A site that mixes exposed hydrocarbon with acidic loops sets a binder two chemical tasks: covering the greasy surface closely, and compensating any polar group it cuts off from water. The target here, a Gfo/Idh/MocA family oxidoreductase from an unclassified Ruegeria (possibly a single domain of it), presented such a site to a nanobody. All structures and binding effects described were computed, not measured.

Target sequence: MAKFRIVGISFDHMHMGDLLRMVHDHPEAEIAGVFDPDRDKMQTTATTFGIPEDRIFTDFDACMAAGPYDMALLCVASGFVAQMG

Starting nanobody, numbered sequentially rather than by an antibody scheme: QVQLQESGGGLVQPGGSLRLSCTASESISNVIIVGWYRQISGKERELVARILRVLNSIDYSDSVKGRFTITRDNTKNTVYLQMNSLKRGDTAVYYCNAFVLSSSKEYDIWGQGTQVTVSS

In silico complex, binder last:
């Protein structure tokens, strides 16, 4: 039974951590990847949720190639958050 | 410096169609959103249509749904806006936009705009 695969895009705002906690805690969803051009911004989240190194991306095209994903969460410094699926 | 070049604007009668094009001067790493905005005279710039590249999700403003279609040609670094059933209220300067994440900052790249005028 496949889980709903969610990718987190950009870690410039605290909301990404909160959103990924909701994904981690959901029995039918999983964190399938995370992306930010700045690796250090993802470190706490990657450690907290046990995200494998091969699902942590600093190159957007590599992150997209590692899909497919069912939904994307976008959280940028301007406060923009998007859900897709 | 990467530049976005719009084309295809002009004068059209109500009910007519136009196709806008936007081409990047070179390939841009980490562009996550591409789209079209417009500025109606005396108003703030507003979203028309955008593609979020992660799932190719497309957002349209309510005022253009069913009449406008955004598409992207990956091989040409080009984004299109097909505008059908044009109304006088669609008169505006249309701007192409790319939203980029880089290791040092996030930023928008804007085109210079192309005028669309719907008038009989």
């Amino acid at each position: 039974m496949a889980k709903f695969r969610i990718v987190g895009i950009s870690f410039d705002h605290m909301h990404m951590g909160d959103l990924l906690r909701m994904v981690h805690d959901h029995p039918e969803a999983e964190i399938a990847g995370v992306f930010d051009p700045d690796r250090d911004k993802m470190q706490t989240t990657a450690t907290t949720f046990g995200i494998p190194e091969d699902r942590i991306f600093t190159d957007f095209d590599a992150c997209m190639a590692a899909g497919p994903y069912d939904m994307a969460l976008l959280c940028v410094a301007s406060g923009f958050v998007a859900q897709m699926g | 410096q990467v530049q976005l070049q719009e084309s295809g604007g002009g004068l059209v009668q109500p009910g007519g169609s136009l196709r806008l094009s936007c081409t990047a001067s070179e390939s841009i790493s980490n562009v996550i959103i591409v789209g079209w905005y417009r500025q109606i005279s005396g108003k703030e710039r507003e979203l028309v249509a955008r593609i979020l590249r992660v799932l190719n999700s497309i957002d349209y403003s309510d005022s253009v749904k069913g009449r406008f279609t955004i598409t992207r040609d990956n091989t040409k670094n080009t984004v299109y806006l097909q505008m059908n059933s044009l109304k006088r209220g669609d008169t505006a300067v249309y701007y192409c936009n790319a939203f980029v994440l880089s290791s040092s900052k996030e930023y928008d790249i804007w085109g210079q705009g192309t005028q669309v005028t719907v008038s009989s």

At the outset, CDR1 and CDR2 gathered around the target's Phe60, CDR2 extended toward its Met71 and Met84, and CDR3 lay against its Pro37, Val76 and Ala77. Each design made one swap in the parent, the best nanobody so far.

The first design, Ser104Arg, replaced a CDR3 serine with no stable target contact. The predicted consequence was preserved binding. Arginine found no partner either, which suggested an exposed position.

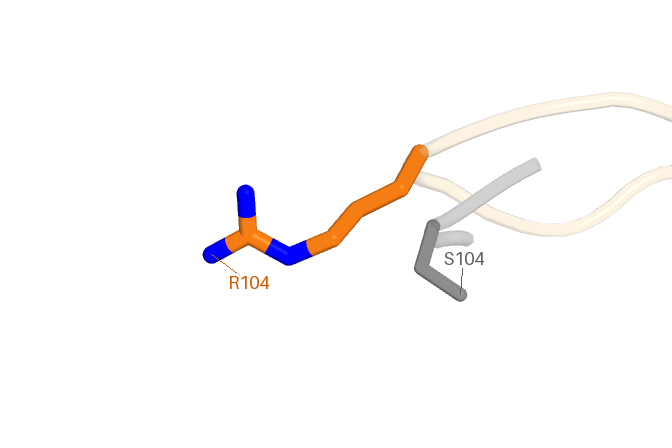
Ser104Arg, with the old side chain gray and the new one orange; target residues, blue in these close-ups, are too distant to appear. In every panel, a dashed line is a polar contact in that particular model; the discussion ignores those that don't recur across predictions.

Asn30Tyr removed a CDR1 residue that lay against the target's Phe35 and Phe60 and hydrogen-bonded to the Phe60 backbone. The swap lowered predicted affinity. No reliable binding geometry emerged; the ring probably could not reproduce the short amide's fit and hydrogen bond.

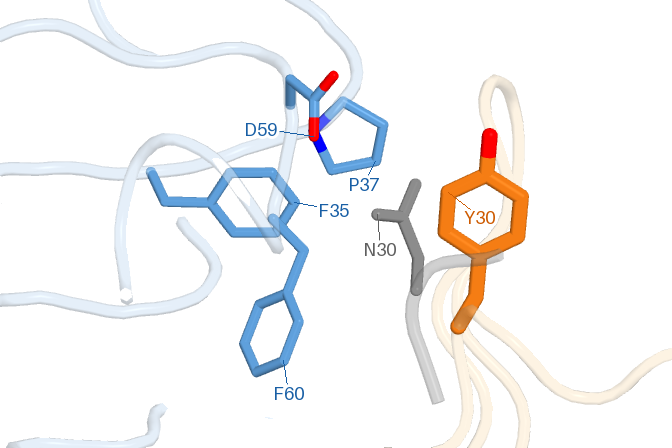
Asn30Tyr beside target Phe35, Pro37, Asp59 and Phe60.

Phe99Leu shrank a CDR3 side chain that grazed the target's Val76. Computed affinity was essentially unaltered. Leucine made no lasting contact, so that light touch apparently contributed little.

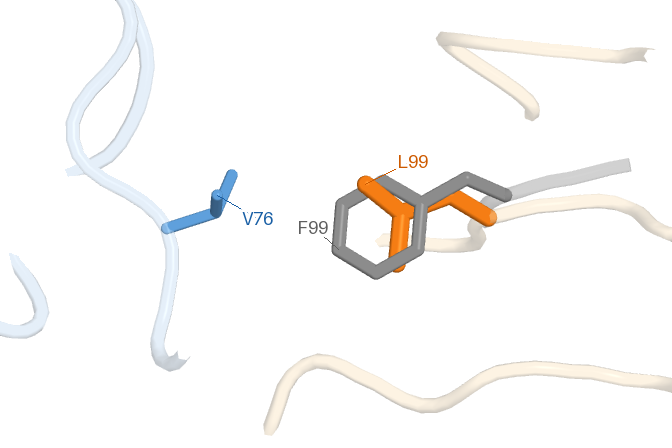
Phe99Leu beside target Val76.

Arg50Phe changed a CDR2 residue that had no persistent target contact. The modelled interface was likely far worse than the parent's, and the nanobody could not be placed with confidence. Contacts did not explain this, although arginine may have supported the binder's own structure.

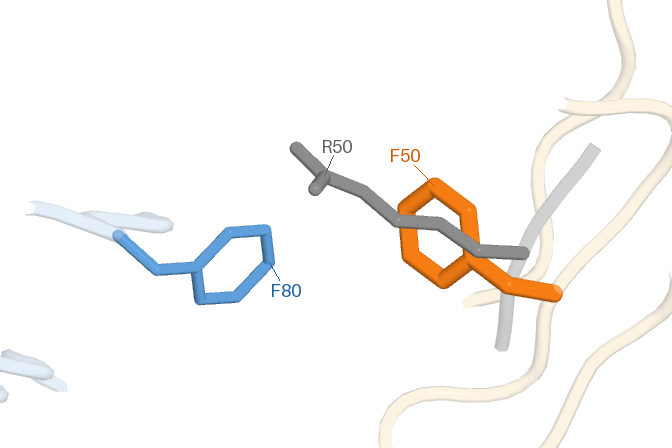
Arg50Phe beside target Phe80.

Leu52Ile exchanged isomers at another CDR2 position lacking a steady partner. Greatly weakened binding was predicted. The complex had no dependable arrangement, perhaps because branching nearer the backbone disturbed the loop.

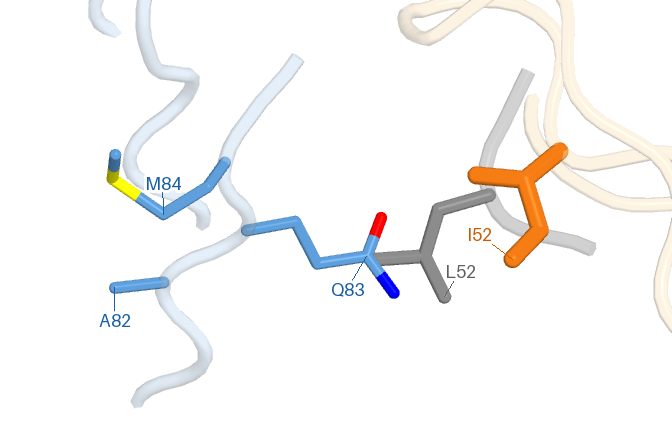
Leu52Ile beside target Ala82, Gln83 and Met84.

Ile33Tyr enlarged a CDR1 residue that had made no regular contact with the target. This increased predicted affinity, and the design became the parent. Tyrosine hydrogen-bonded to the target's Gln83, plausibly because its long ring carried a hydroxyl across a gap that isoleucine could not span. CDR2 also shifted: Leu52 gained target Leu74, Arg53 traded target Phe60 for Met64, and Val54 traded target Ala72 for Val7. The benefit may therefore have included better packing nearby.

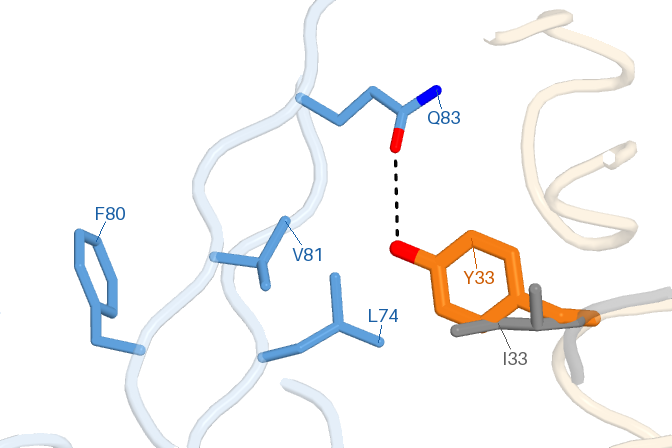
Ile33Tyr among target Leu74, Phe80, Val81 and Gln83.

Val31Asn altered a CDR1 residue that only brushed the target's Phe60. Computed affinity improved, and the swap was carried forward with Tyr33. Asparagine touched Phe60 just as lightly, while the binder's Leu101 lost contact with target Phe35. The contacts offered no explanation; a small polar residue may have suited the loop's conformation or its exposure to water.

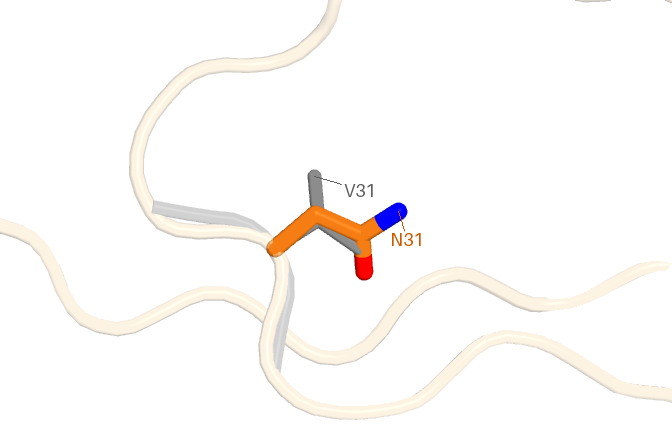
Val31Asn, with no target residue near enough to be drawn.

Glu106Phe replaced a CDR3 glutamate that rested on the target's Val76 and Ala77 and hydrogen-bonded to the Ala77 backbone, despite the like charge of target Asp12 nearby. The predicted interface was much poorer than the parent's. Phenylalanine lay instead against target Ile9, Ser10, Phe35, Asp36 and Pro37. The binder's Arg50 and Ser57 gained hydrogen bonds around target Gln83, but its Asn30 lost hold of Phe35 and Phe60. Removing a polar anchor seemed to have let the nanobody shift.

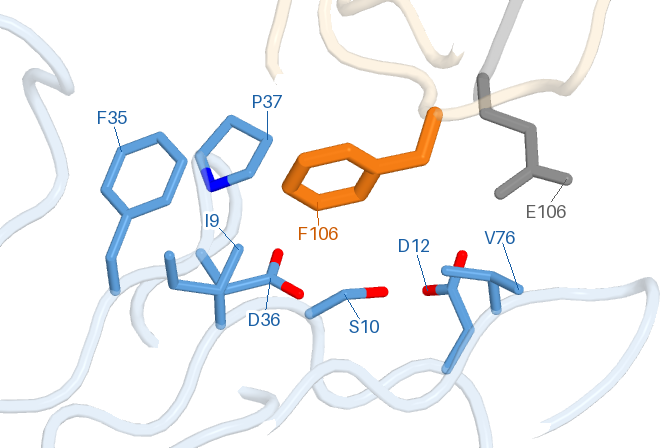
Glu106Phe among target Ile9, Ser10, Asp12, Phe35, Pro37 and Val76.

Asn31His revisited the CDR1 position that skimmed the target's Phe60. The expected consequence was much weaker binding. Histidine remained marginal to the interface, although the binder's Arg53 formed a salt bridge with target Asp61 and its Leu101 regained target Phe35. These gains could not account for the result, which again hinted at an effect within the loop.

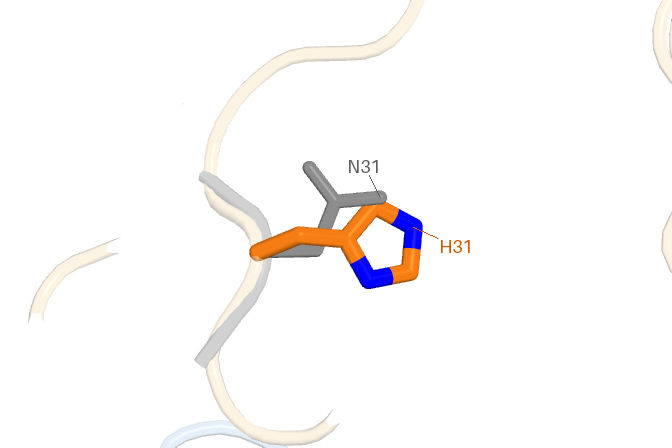
Asn31His, with no target residue close enough to show.

Leu55Thr shortened a CDR2 side chain lying across the target's Tyr69, Met71, Ala72, Gln83, Met84 and Gly85. The change decreased modelled affinity. Threonine retained only Gly85, and a new hydrogen bond from binder Ser57 to the target's Met84 backbone apparently could not repay the lost hydrophobic cover.

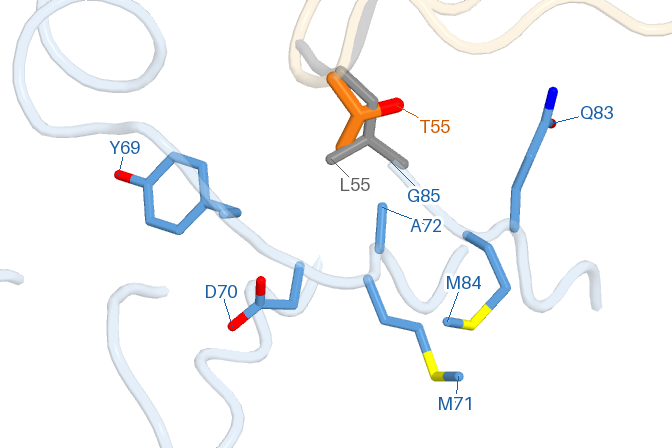
Leu55Thr among target Tyr69, Met71, Ala72, Gln83, Met84 and Gly85.

Leu101Arg put a charge in CDR3 where leucine had leaned on the target's Ser10 and Pro37. Predicted affinity was compromised. Arginine kept those contacts, reached target Phe35, hydrogen-bonded to Ser10 and formed salt bridges with Asp12 and Asp36, but also approached the target's positive Lys41. Its greater length, that repulsion and the cost of shedding water may have outweighed the new pairings.

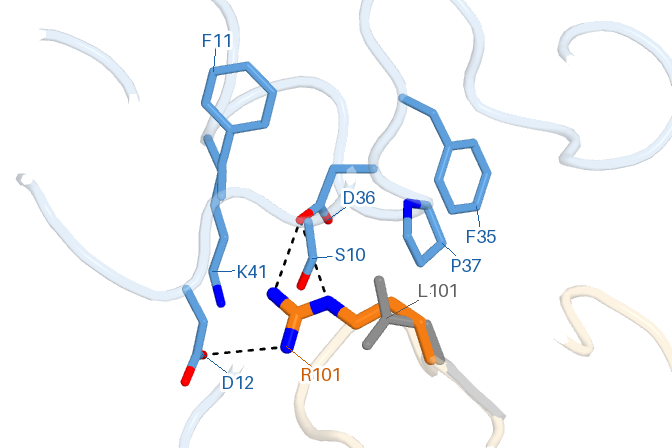
Leu101Arg among target Ser10, Asp12, Phe35, Asp36, Pro37 and Lys41.

Glu106Ile substituted an aliphatic residue for the glutamate bound at the target's Val76 and Ala77. The computed interface was likely far inferior to the parent's. Isoleucine moved to target Ser10 and Pro37, and the binder's Arg50 and Ser57 engaged target Gln83, while Asn30 again lost its partners. Since different hydrophobic shapes behaved alike, the backbone hydrogen bond probably mattered more than relief from repulsion by Asp12.

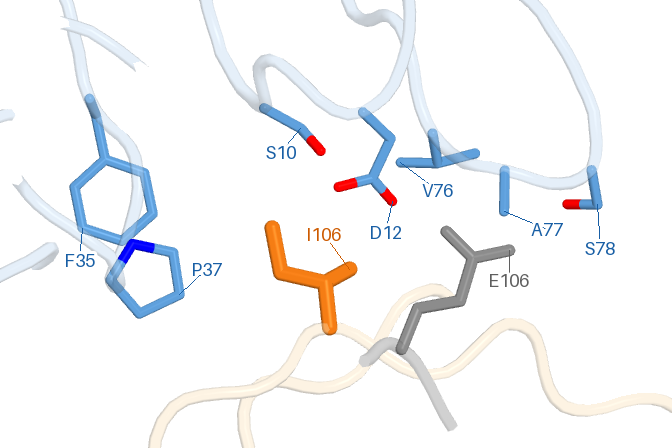
Glu106Ile among target Ser10, Asp12, Pro37, Val76, Ala77 and Ser78.

Leu101Tyr placed a ring where leucine met the target's Ser10 and Pro37. Binding was predicted to weaken sharply, and no trustworthy placement was found. Together with the arginine result, this suggested limited room for anything longer than leucine.

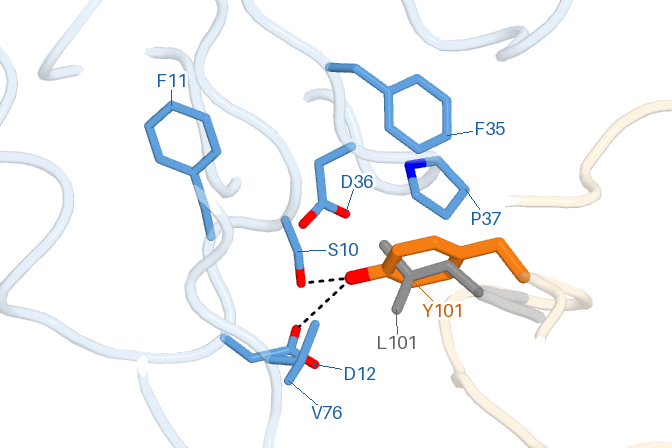
Leu101Tyr among target Ser10, Asp12, Phe35, Asp36, Pro37 and Val76.

Ser104Gly removed a CDR3 side chain that, in this parent, lightly touched the target's Asp38 and Lys41. The swap left predicted affinity about the same. Glycine still grazed Lys41, and the tolerance of both extremes of size pointed to a peripheral position.

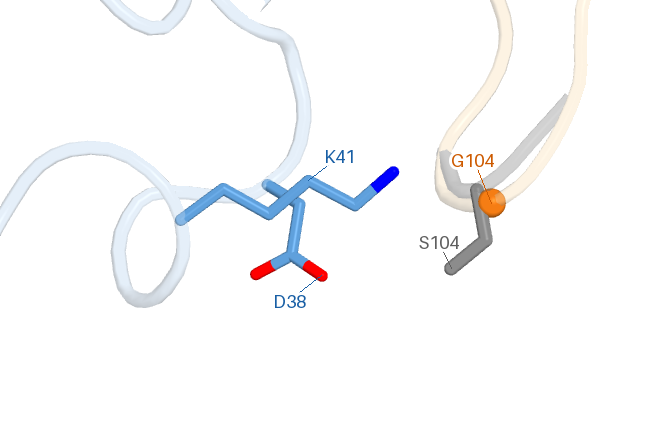
Ser104Gly beside target Asp38 and Lys41.

Ile32Tyr enlarged a CDR1 residue seated against the target's Phe60. Modelled affinity was severely compromised. The binding geometry became uncertain, possibly because a bulky ring with a hydroxyl could not fit this hydrophobic space.

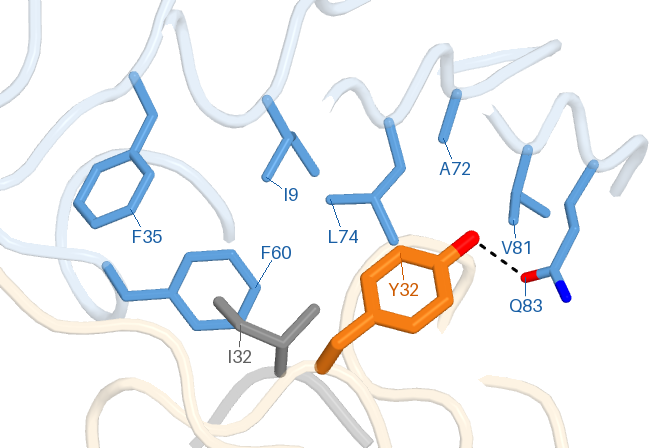
Ile32Tyr among target Ile9, Phe35, Phe60, Ala72, Leu74, Val81 and Gln83.

Ser103Gly trimmed a CDR3 serine in faint contact with the target's Pro37. The predicted interface was worse than the parent's. Glycine made only glancing contacts with target Asp36, Pro37 and Asp38, so added loop flexibility was a more plausible cause than lost packing.

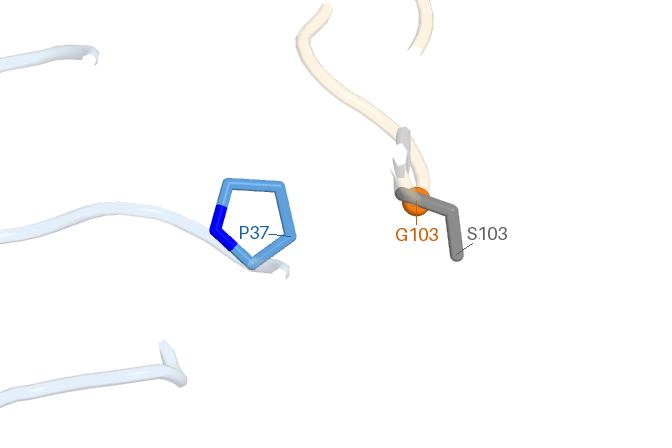
Ser103Gly beside target Pro37.

The best design overall was Val31Asn/Ile33Tyr, predicted to bind far better than the starting nanobody, with moderate confidence in its interface. In this model Tyr33 lay against the target's Leu74 and Ser57 supplied the hydrogen bond to target Gln83, so the tyrosine's earlier bond was not necessarily the source of its benefit.

Final sequence: QVQLQESGGGLVQPGGSLRLSCTASESISNNIYVGWYRQISGKERELVARILRVLNSIDYSDSVKGRFTITRDNTKNTVYLQMNSLKRGDTAVYYCNAFVLSSSKEYDIWGQGTQVTVSS

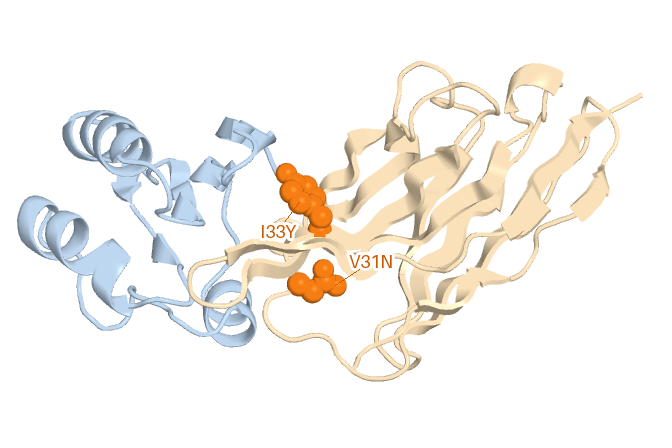
The final complex, with the target pale blue, the binder pale orange and the side chains that differ from the start as orange spheres.

Taken together, the predictions favored closely fitted hydrophobic side chains held in register by polar anchors. The binder's Ile32 and Val54 covered target Phe60, its Leu55 spanned the patch from target Tyr69 to Met84, its Tyr33 and Leu52 met target Leu74, and its Leu101 rested on target Pro37. Binder Asn30 and Glu106 supplied hydrogen bonds to the target backbone at Phe60 and Ala77. The models also preferred Asn31, Arg50 and Ser103 in the binder, for reasons their contacts left unclear, whereas positions 99 and 104 tolerated the swaps tried. They disfavored added bulk at binder positions 30, 32 and 101, isoleucine at 52, a short polar residue at 55, and hydrophobic replacements for Glu106, even where a swap brought new contacts or salt bridges.